Editing a minibinder against a putative bacterial glycosyltransferase

The target is a putative glycosyltransferase from bacteria.

Target sequence: MENELISIVVPIYNVENYLRMCLDSIQKQTYTNFECLLINDGSPDNSAEICREYVAKDSRFRYFEKENGGLSSARNLGIECSGGGRTLLL

Starting binder: QNPLVIDAFLDPEANDITVMKENVIRKIDVKTGEVIEEQELSPDDYSDEEIKEIKTLGKANAKVRLQIAKDYSEELYENMKRILEAQ

The predicted pose of the binder on its target:
Amino acid sequence: MENELISIVVPIYNVENYLRMCLDSIQKQTYTNFECLLINDGSPDNSAEICREYVAKDSRFRYFEKENGGLSSARNLGIECSGGGRTLLL
Amino acid sequence: QNPLVIDAFLDPEANDITVMKENVIRKIDVKTGEVIEEQELSPDDYSDEEIKEIKTLGKANAKVRLQIAKDYSEELYENMKRILEAQ
Repeated sequence: MENELISIVVPIYNVENYLRMCLDSIQKQTYTNFECLLINDGSPDNSAEICREYVAKDSRFRYFEKENGGLSSARNLGIECSGGGRTLLL
Repeated sequence: QNPLVIDAFLDPEANDITVMKENVIRKIDVKTGEVIEEQELSPDDYSDEEIKEIKTLGKANAKVRLQIAKDYSEELYENMKRILEAQ
């Protein structure tokens, strides 16, 4: 079986103090064939700067912004940007 | 292709936390401790590498959720900690 792409959707709102911990864990995994879709749901903190840092250093991270609309809307945008497939909510 | 959705921030409306044991993902109500949903990660549907990745991401997500709860609400934190330790 070939190593298939895993799309990781990360909805972001008001979590600047926790975001690096999350993204470092994703970046350092042994499973390398992934994309990580960072969906900024209009966060009022420094999350955008943090997201841009990870996008700049690792092309597997992709960054998207939207007006605040809540968790479901951010997840839906991430699923759309991933192209869909099997969906597993953690 | 099956994208994974990772909840990496505090959702004030969230009433659940996701845990994983023996290739079964369970969503647990934080207030009651009851299992709301569960899904087996069958080797027919997920490769060994995918299952390992899902476990790693699940642990990372749980740590973030627990840290947010710790900063936000002592009651929520203790409930989540109890649930995670039971796994």

All structures and binding effects described here are computed, not measured.

The first trial applies L10I+E49S+I68L to the starting binder, which is the template until a variant outranks it. The binder's loop residue Leu10 grazes target Val15, while its helix residues Glu49 and Ile68 rest on target Tyr31 and Tyr18. Predicted affinity decreases, and the edits are dropped. Ile10 packs against target Val15 and Cys22 and Leu68 keeps its partner, but Ser49 makes no lasting contact and binder Asp11 leaves target Leu71. These losses may outweigh the gain.

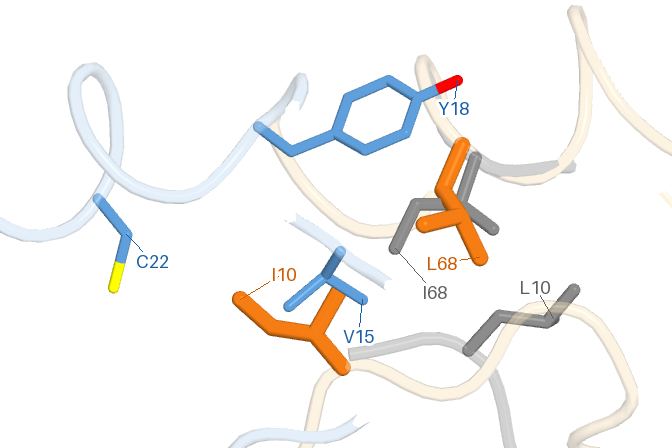
L10I+I68L near target Val15, Tyr18 and Cys22, with old side chains gray, new ones orange and target residues blue. In every panel, a dashed line is a polar contact in that particular model; a bond that most other predictions lack is treated as absent in the text.

I54S changes a binder helix residue that lies against target Leu88. The edit is expected to hurt, so Ile54 stays. Serine, small and polar, hardly reaches the leucine, and binder Glu50 loses its salt bridge to target Arg86. Lost hydrophobic packing is a likely cause.

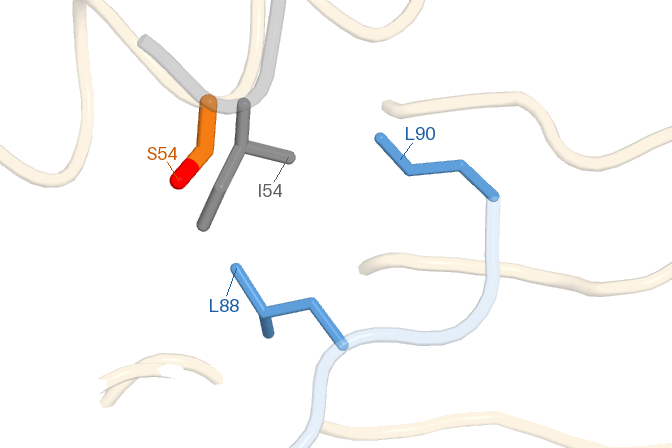
I54S beside target Leu88 and Leu90.

Next is D45Y+E53F+T56S. In the binder, loop residue Asp45 has a backbone hydrogen bond with target Arg86. On the helix, Glu53 touches target Ile6 and Tyr31 and hydrogen-bonds to Gln29, which binder Thr56 also contacts. Predicted affinity increases, and this variant becomes the template. Tyr45 keeps the backbone bond and adds packing against Arg86, Ser56 hydrogen-bonds to Gln29, and Phe53 adds target Ile8 and Phe34 to the old partners. A phenyl ring plausibly suits this largely nonpolar patch better than a carboxylate, though the pose shifts and no edit is isolated.

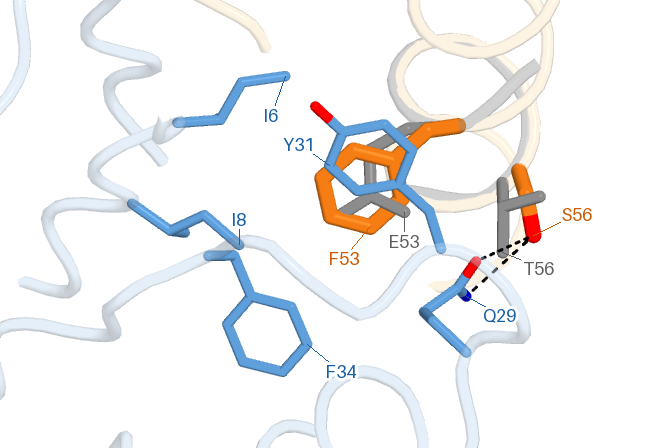
E53F+T56S among target Ile6, Ile8, Gln29, Tyr31 and Phe34.

V5T alters the binder's first strand, where Val5 contacts target Leu89. It is predicted to be harmless but brings no gain, so the template stands. In a shifted pose, Thr5 and its neighbors form backbone hydrogen bonds with target Leu88, Ser7 and Val9, while binder Pro3 loses its packing. The changes may cancel.

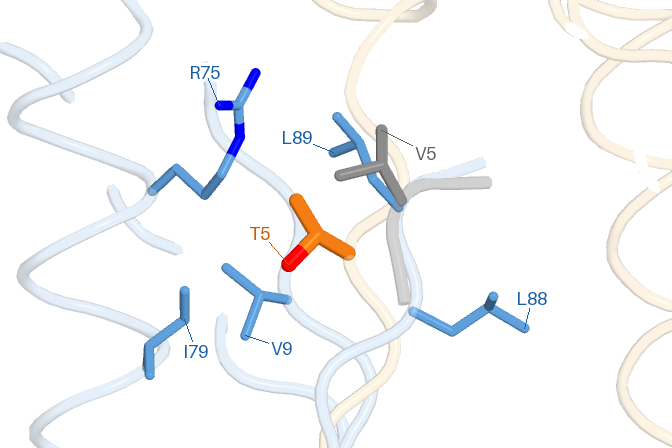
V5T near target Leu88 and Leu89, with the old binder overlaid on the new pose.

F9N replaces a binder loop residue that leans on target Val10 and Cys22. The edit is expected to enhance affinity and is carried forward. Asn9 hydrogen-bonds to the backbone of target Leu90, and the binder resettles with Asn2 and Pro3 bonding to target Arg86. The benefit may come from this rearrangement as much as from the amide itself.

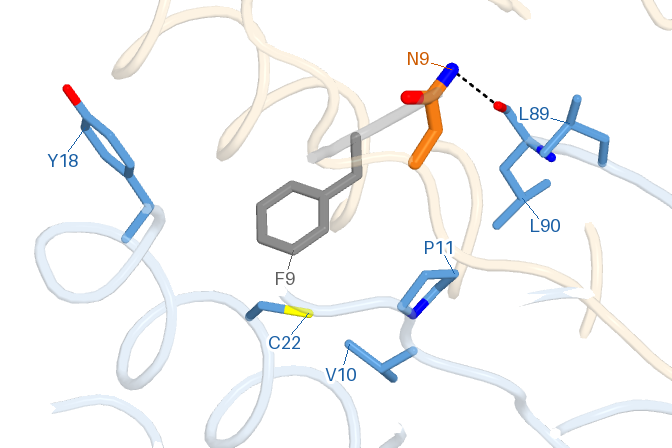
F9N with target Val10, Cys22 and Leu90.

T18W edits the binder's second strand, where Thr18 meets target Leu90. Predicted affinity decreases sharply, and threonine stays. Trp18 still touches Leu90, but the pose moves and binder Asn2 and Pro3 lose their bonds to target Arg86. The indole is probably too bulky for the template's arrangement.

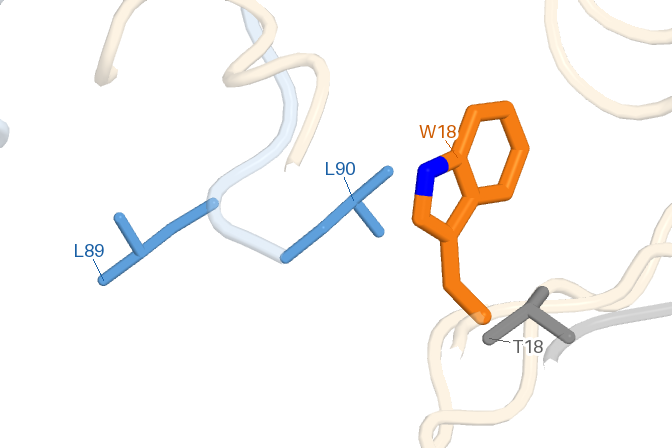
T18W beside target Leu89 and Leu90.

F53Y adds a hydroxyl to the binder ring that contacts target Ile6, Ile8, Gln29, Tyr31 and Phe34. It is predicted to be very harmful and is discarded. Tyr53 loses Tyr31 and Phe34, suggesting that the patch cannot take a polar tip without unseating the ring.

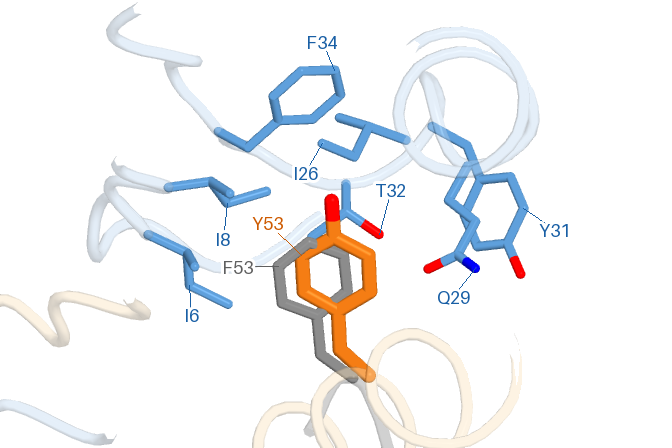
F53Y among target Ile6, Ile8, Gln29, Tyr31 and Phe34.

D7A changes binder Asp7, a first-strand residue that forms a salt bridge with target Arg75 and contacts Leu89. The edit is expected to help and joins the template. Ala7 gives up the salt bridge but still touches both residues and keeps its backbone bonds to target Leu88 and Leu90, while binder Pro3 gains one to target Gly85. Perhaps the salt bridge does not repay the cost of stripping water from the carboxylate.

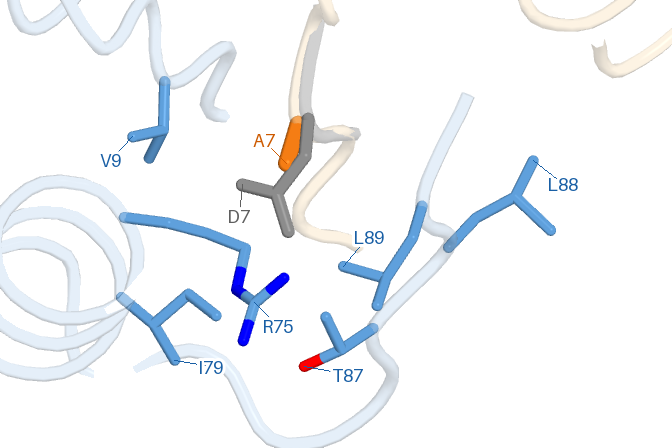
D7A near target Arg75, Leu88 and Leu89.

In N9L+M20Q+K63E, binder Asn9 starts out bonded to the backbone of target Leu90, while Met20 on the second strand and Lys63 on the helix only skim target Leu90 and Met21. The set is expected to reduce affinity greatly and is not kept. None of the new residues makes firm contact, and binder Ala7 and Asn61 lose packing against target Leu89 and Leu90. Leucine's side chain cannot replace the asparagine hydrogen bond, which makes N9L a suspect, though an unproven one.

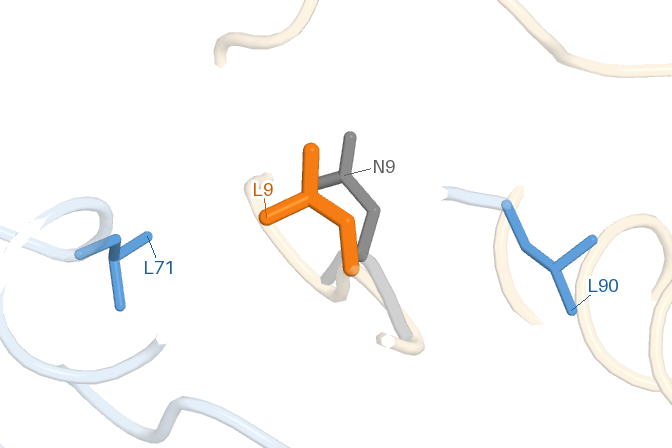
N9L with target Leu71 and Leu90.

Y46I swaps a binder loop residue in light contact with target Arg86 and Leu88. Predicted affinity decreases, so Tyr46 remains. Ile46 grazes only Arg86, and binder Asn2 and Pro3 let go of target Gly85. Tyrosine's own sparse contacts do not readily explain the result.

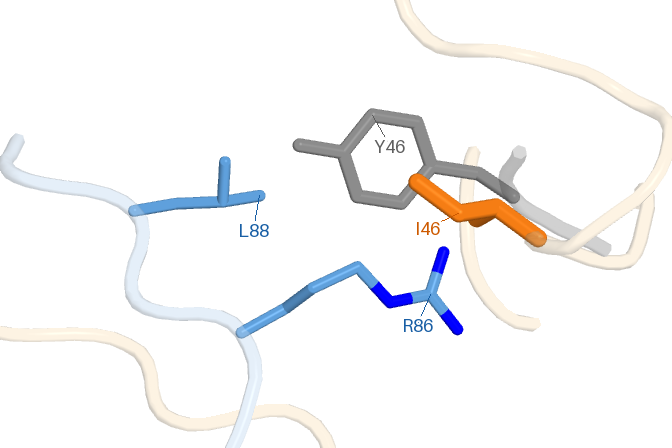
Y46I beside target Arg86 and Leu88.

I6W+E50W+N61R spans the binder's first strand and helix. Binder Ile6 touches target Ile6 and Leu90 and pairs its backbone with target Ser7 and Val9. Binder Glu50 forms a salt bridge with target Arg86, and Asn61 rests on target Leu90. The combination is predicted to be very harmful and is dropped. No reliable pose emerges, so the new contacts are unknown, but the larger side chains may overcrowd the interface.

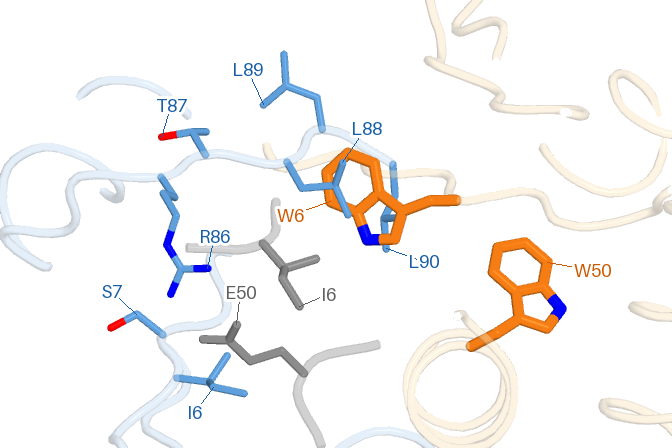
I6W+E50W overlaid on the earlier pose, near target Ile6, Ser7, Arg86 and Leu90.

Q39Y+F53Y+A60N edits binder Phe53 in its nonpolar patch, along with fourth-strand Gln39 and helix residue Ala60, which just brush target Leu88 and Ser25. It is expected to hurt, and the template is unchanged. Tyr39 and Asn60 pack more fully against those partners, but Tyr53 again loses target Phe34. Given its effect alone, F53Y is the likeliest cause.

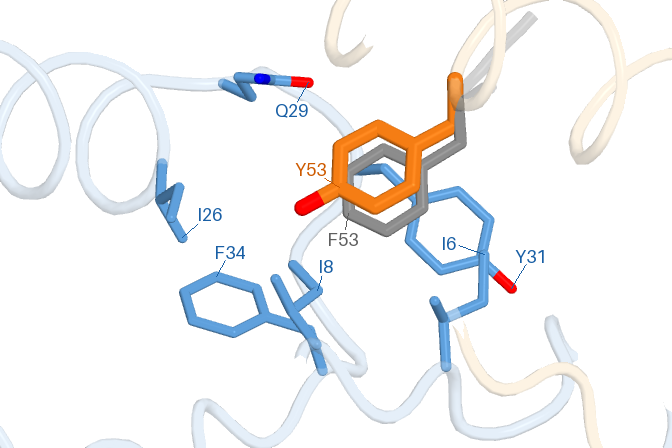
F53Y with target Ile6, Ile8, Gln29, Tyr31 and Phe34.

The next trial is V5T+K55Y+L57I. Binder Val5 now sits against target Ser7, Ile79, Ser82 and Gly84. On the binder helix, Lys55 has no stable partner and Leu57 touches target Ile8, Ile26 and Gln29. Predicted affinity is about the same, and the edits are not adopted. Thr5 trades Ile79 and Gly84 for a hydrogen bond to Ser82, Tyr55 stays unengaged, and Ile57 loses Ile8. The new bond may offset the lost packing.

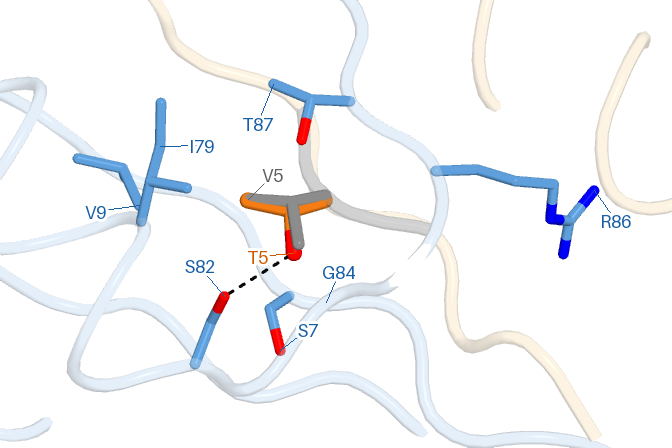
V5T among target Ser7, Ile79, Ser82 and Gly84.

E50T replaces the binder glutamate paired with target Arg86. The predicted effect is neutral, and Glu50 stays. Thr50 only skims target Glu4, Ile6 and Tyr31, while binder Leu4 gains contact with target Leu88. The salt bridge seems dispensable, possibly because nearby target Glu4 repels glutamate.

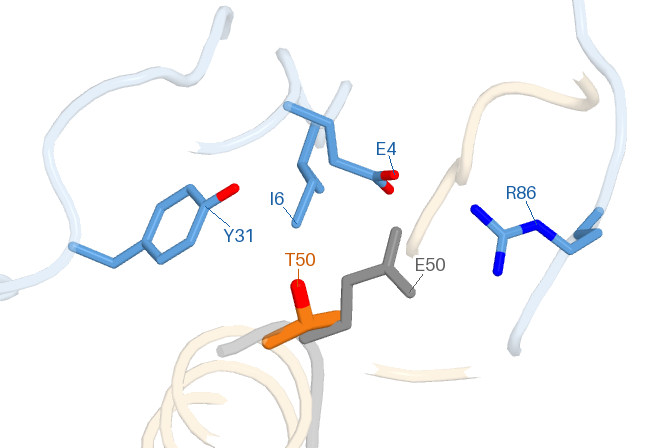
E50T near target Glu4, Ile6, Tyr31 and Arg86.

P3D+A8I+I68D involves binder loop residues Pro3, backbone-bonded to target Gly85 and Arg86, and Ala8, backbone-bonded to target Val9 and touching Val10. Binder Ile68 lies on target Tyr18. Predicted affinity decreases steeply, and the set is rejected. The variant cannot be placed with confidence, so crowding at position 8 and charges in place of nonpolar groups are only possible causes.

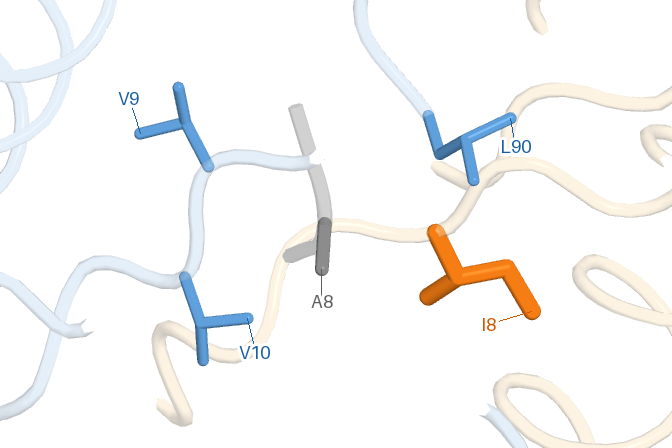
A8I overlaid on the earlier pose, beside target Val9, Val10 and Leu90.

L4D+A8W+A60N revisits binder Ala8 and Ala60 and includes first-strand Leu4, which contacts target Ile6 and Arg86 and pairs with the Ser7 backbone. It is expected to hurt badly and is discarded. Asn60 packs against target Ser25, but Asp4 and Trp8 lose the backbone bonds and make only glancing contacts. Disrupted strand pairing is the probable reason.

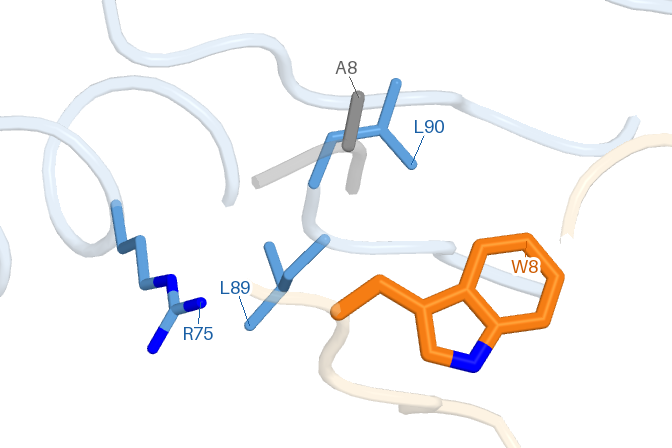
A8W near target Arg75, Leu89 and Leu90, with the old binder overlaid on the new pose.

S56I replaces the binder helix serine that hydrogen-bonds to target Gln29. Affinity is expected to hold steady, and Ser56 is retained. Ile56 packs against Gln29 instead, and binder Leu57 exchanges that residue for target Leu90. Either polar or nonpolar contact appears to serve here.

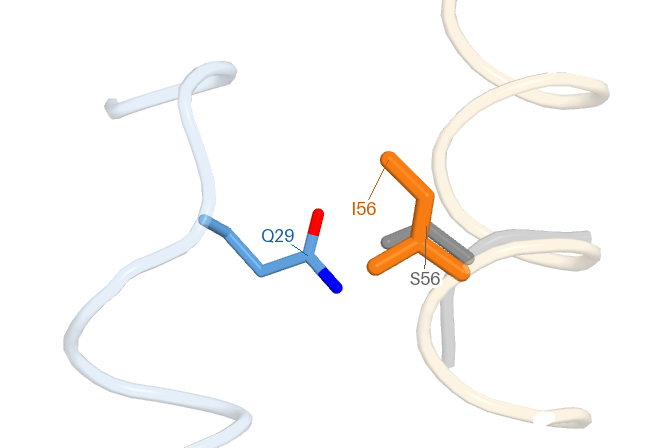
S56I beside target Gln29.

The best design overall carries D7A+F9N+D45Y+E53F+T56S, and its predicted binding is far better than that of the starting binder.

Final sequence: QNPLVIAANLDPEANDITVMKENVIRKIDVKTGEVIEEQELSPDYYSDEEIKFIKSLGKANAKVRLQIAKDYSEELYENMKRILEAQ

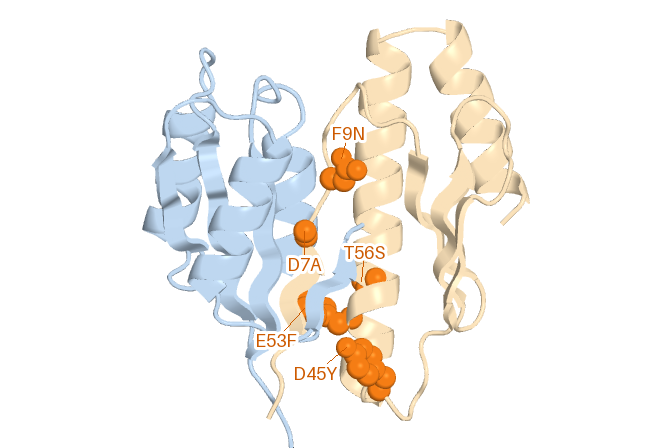
The final complex, with the target pale blue, the binder pale orange and side chains that differ from the start as orange spheres.

Against this target, the predictions favor a binder whose residues 3 to 8 pair backbones with target Ser7, Val9 and the stretch from Gly85 to Leu90. They favor aliphatic side chains at binder positions 4 and 6, valine or threonine at 5, alanine at 7 and 8, and a hydrogen-bonding asparagine at 9, although the evidence for 4, 6 and 8 comes only from combined edits. On the binder helix, they favor Phe53 in the patch around target Ile8 and Phe34, and hydrophobic Ile54 against target Leu88, while positions 50 and 56 are more tolerant. In the preceding loop, tyrosine is preferred to isoleucine at 46 and is part of a favorable combination at 45.

The modelled liabilities are a hydroxyl on the ring at 53, a small polar residue at 54, tryptophan at 18, and probably added bulk or charge along the paired strand. Backbone pairing and well-fitted nonpolar packing appear to matter more to predicted affinity than salt bridges to target Arg75 or Arg86.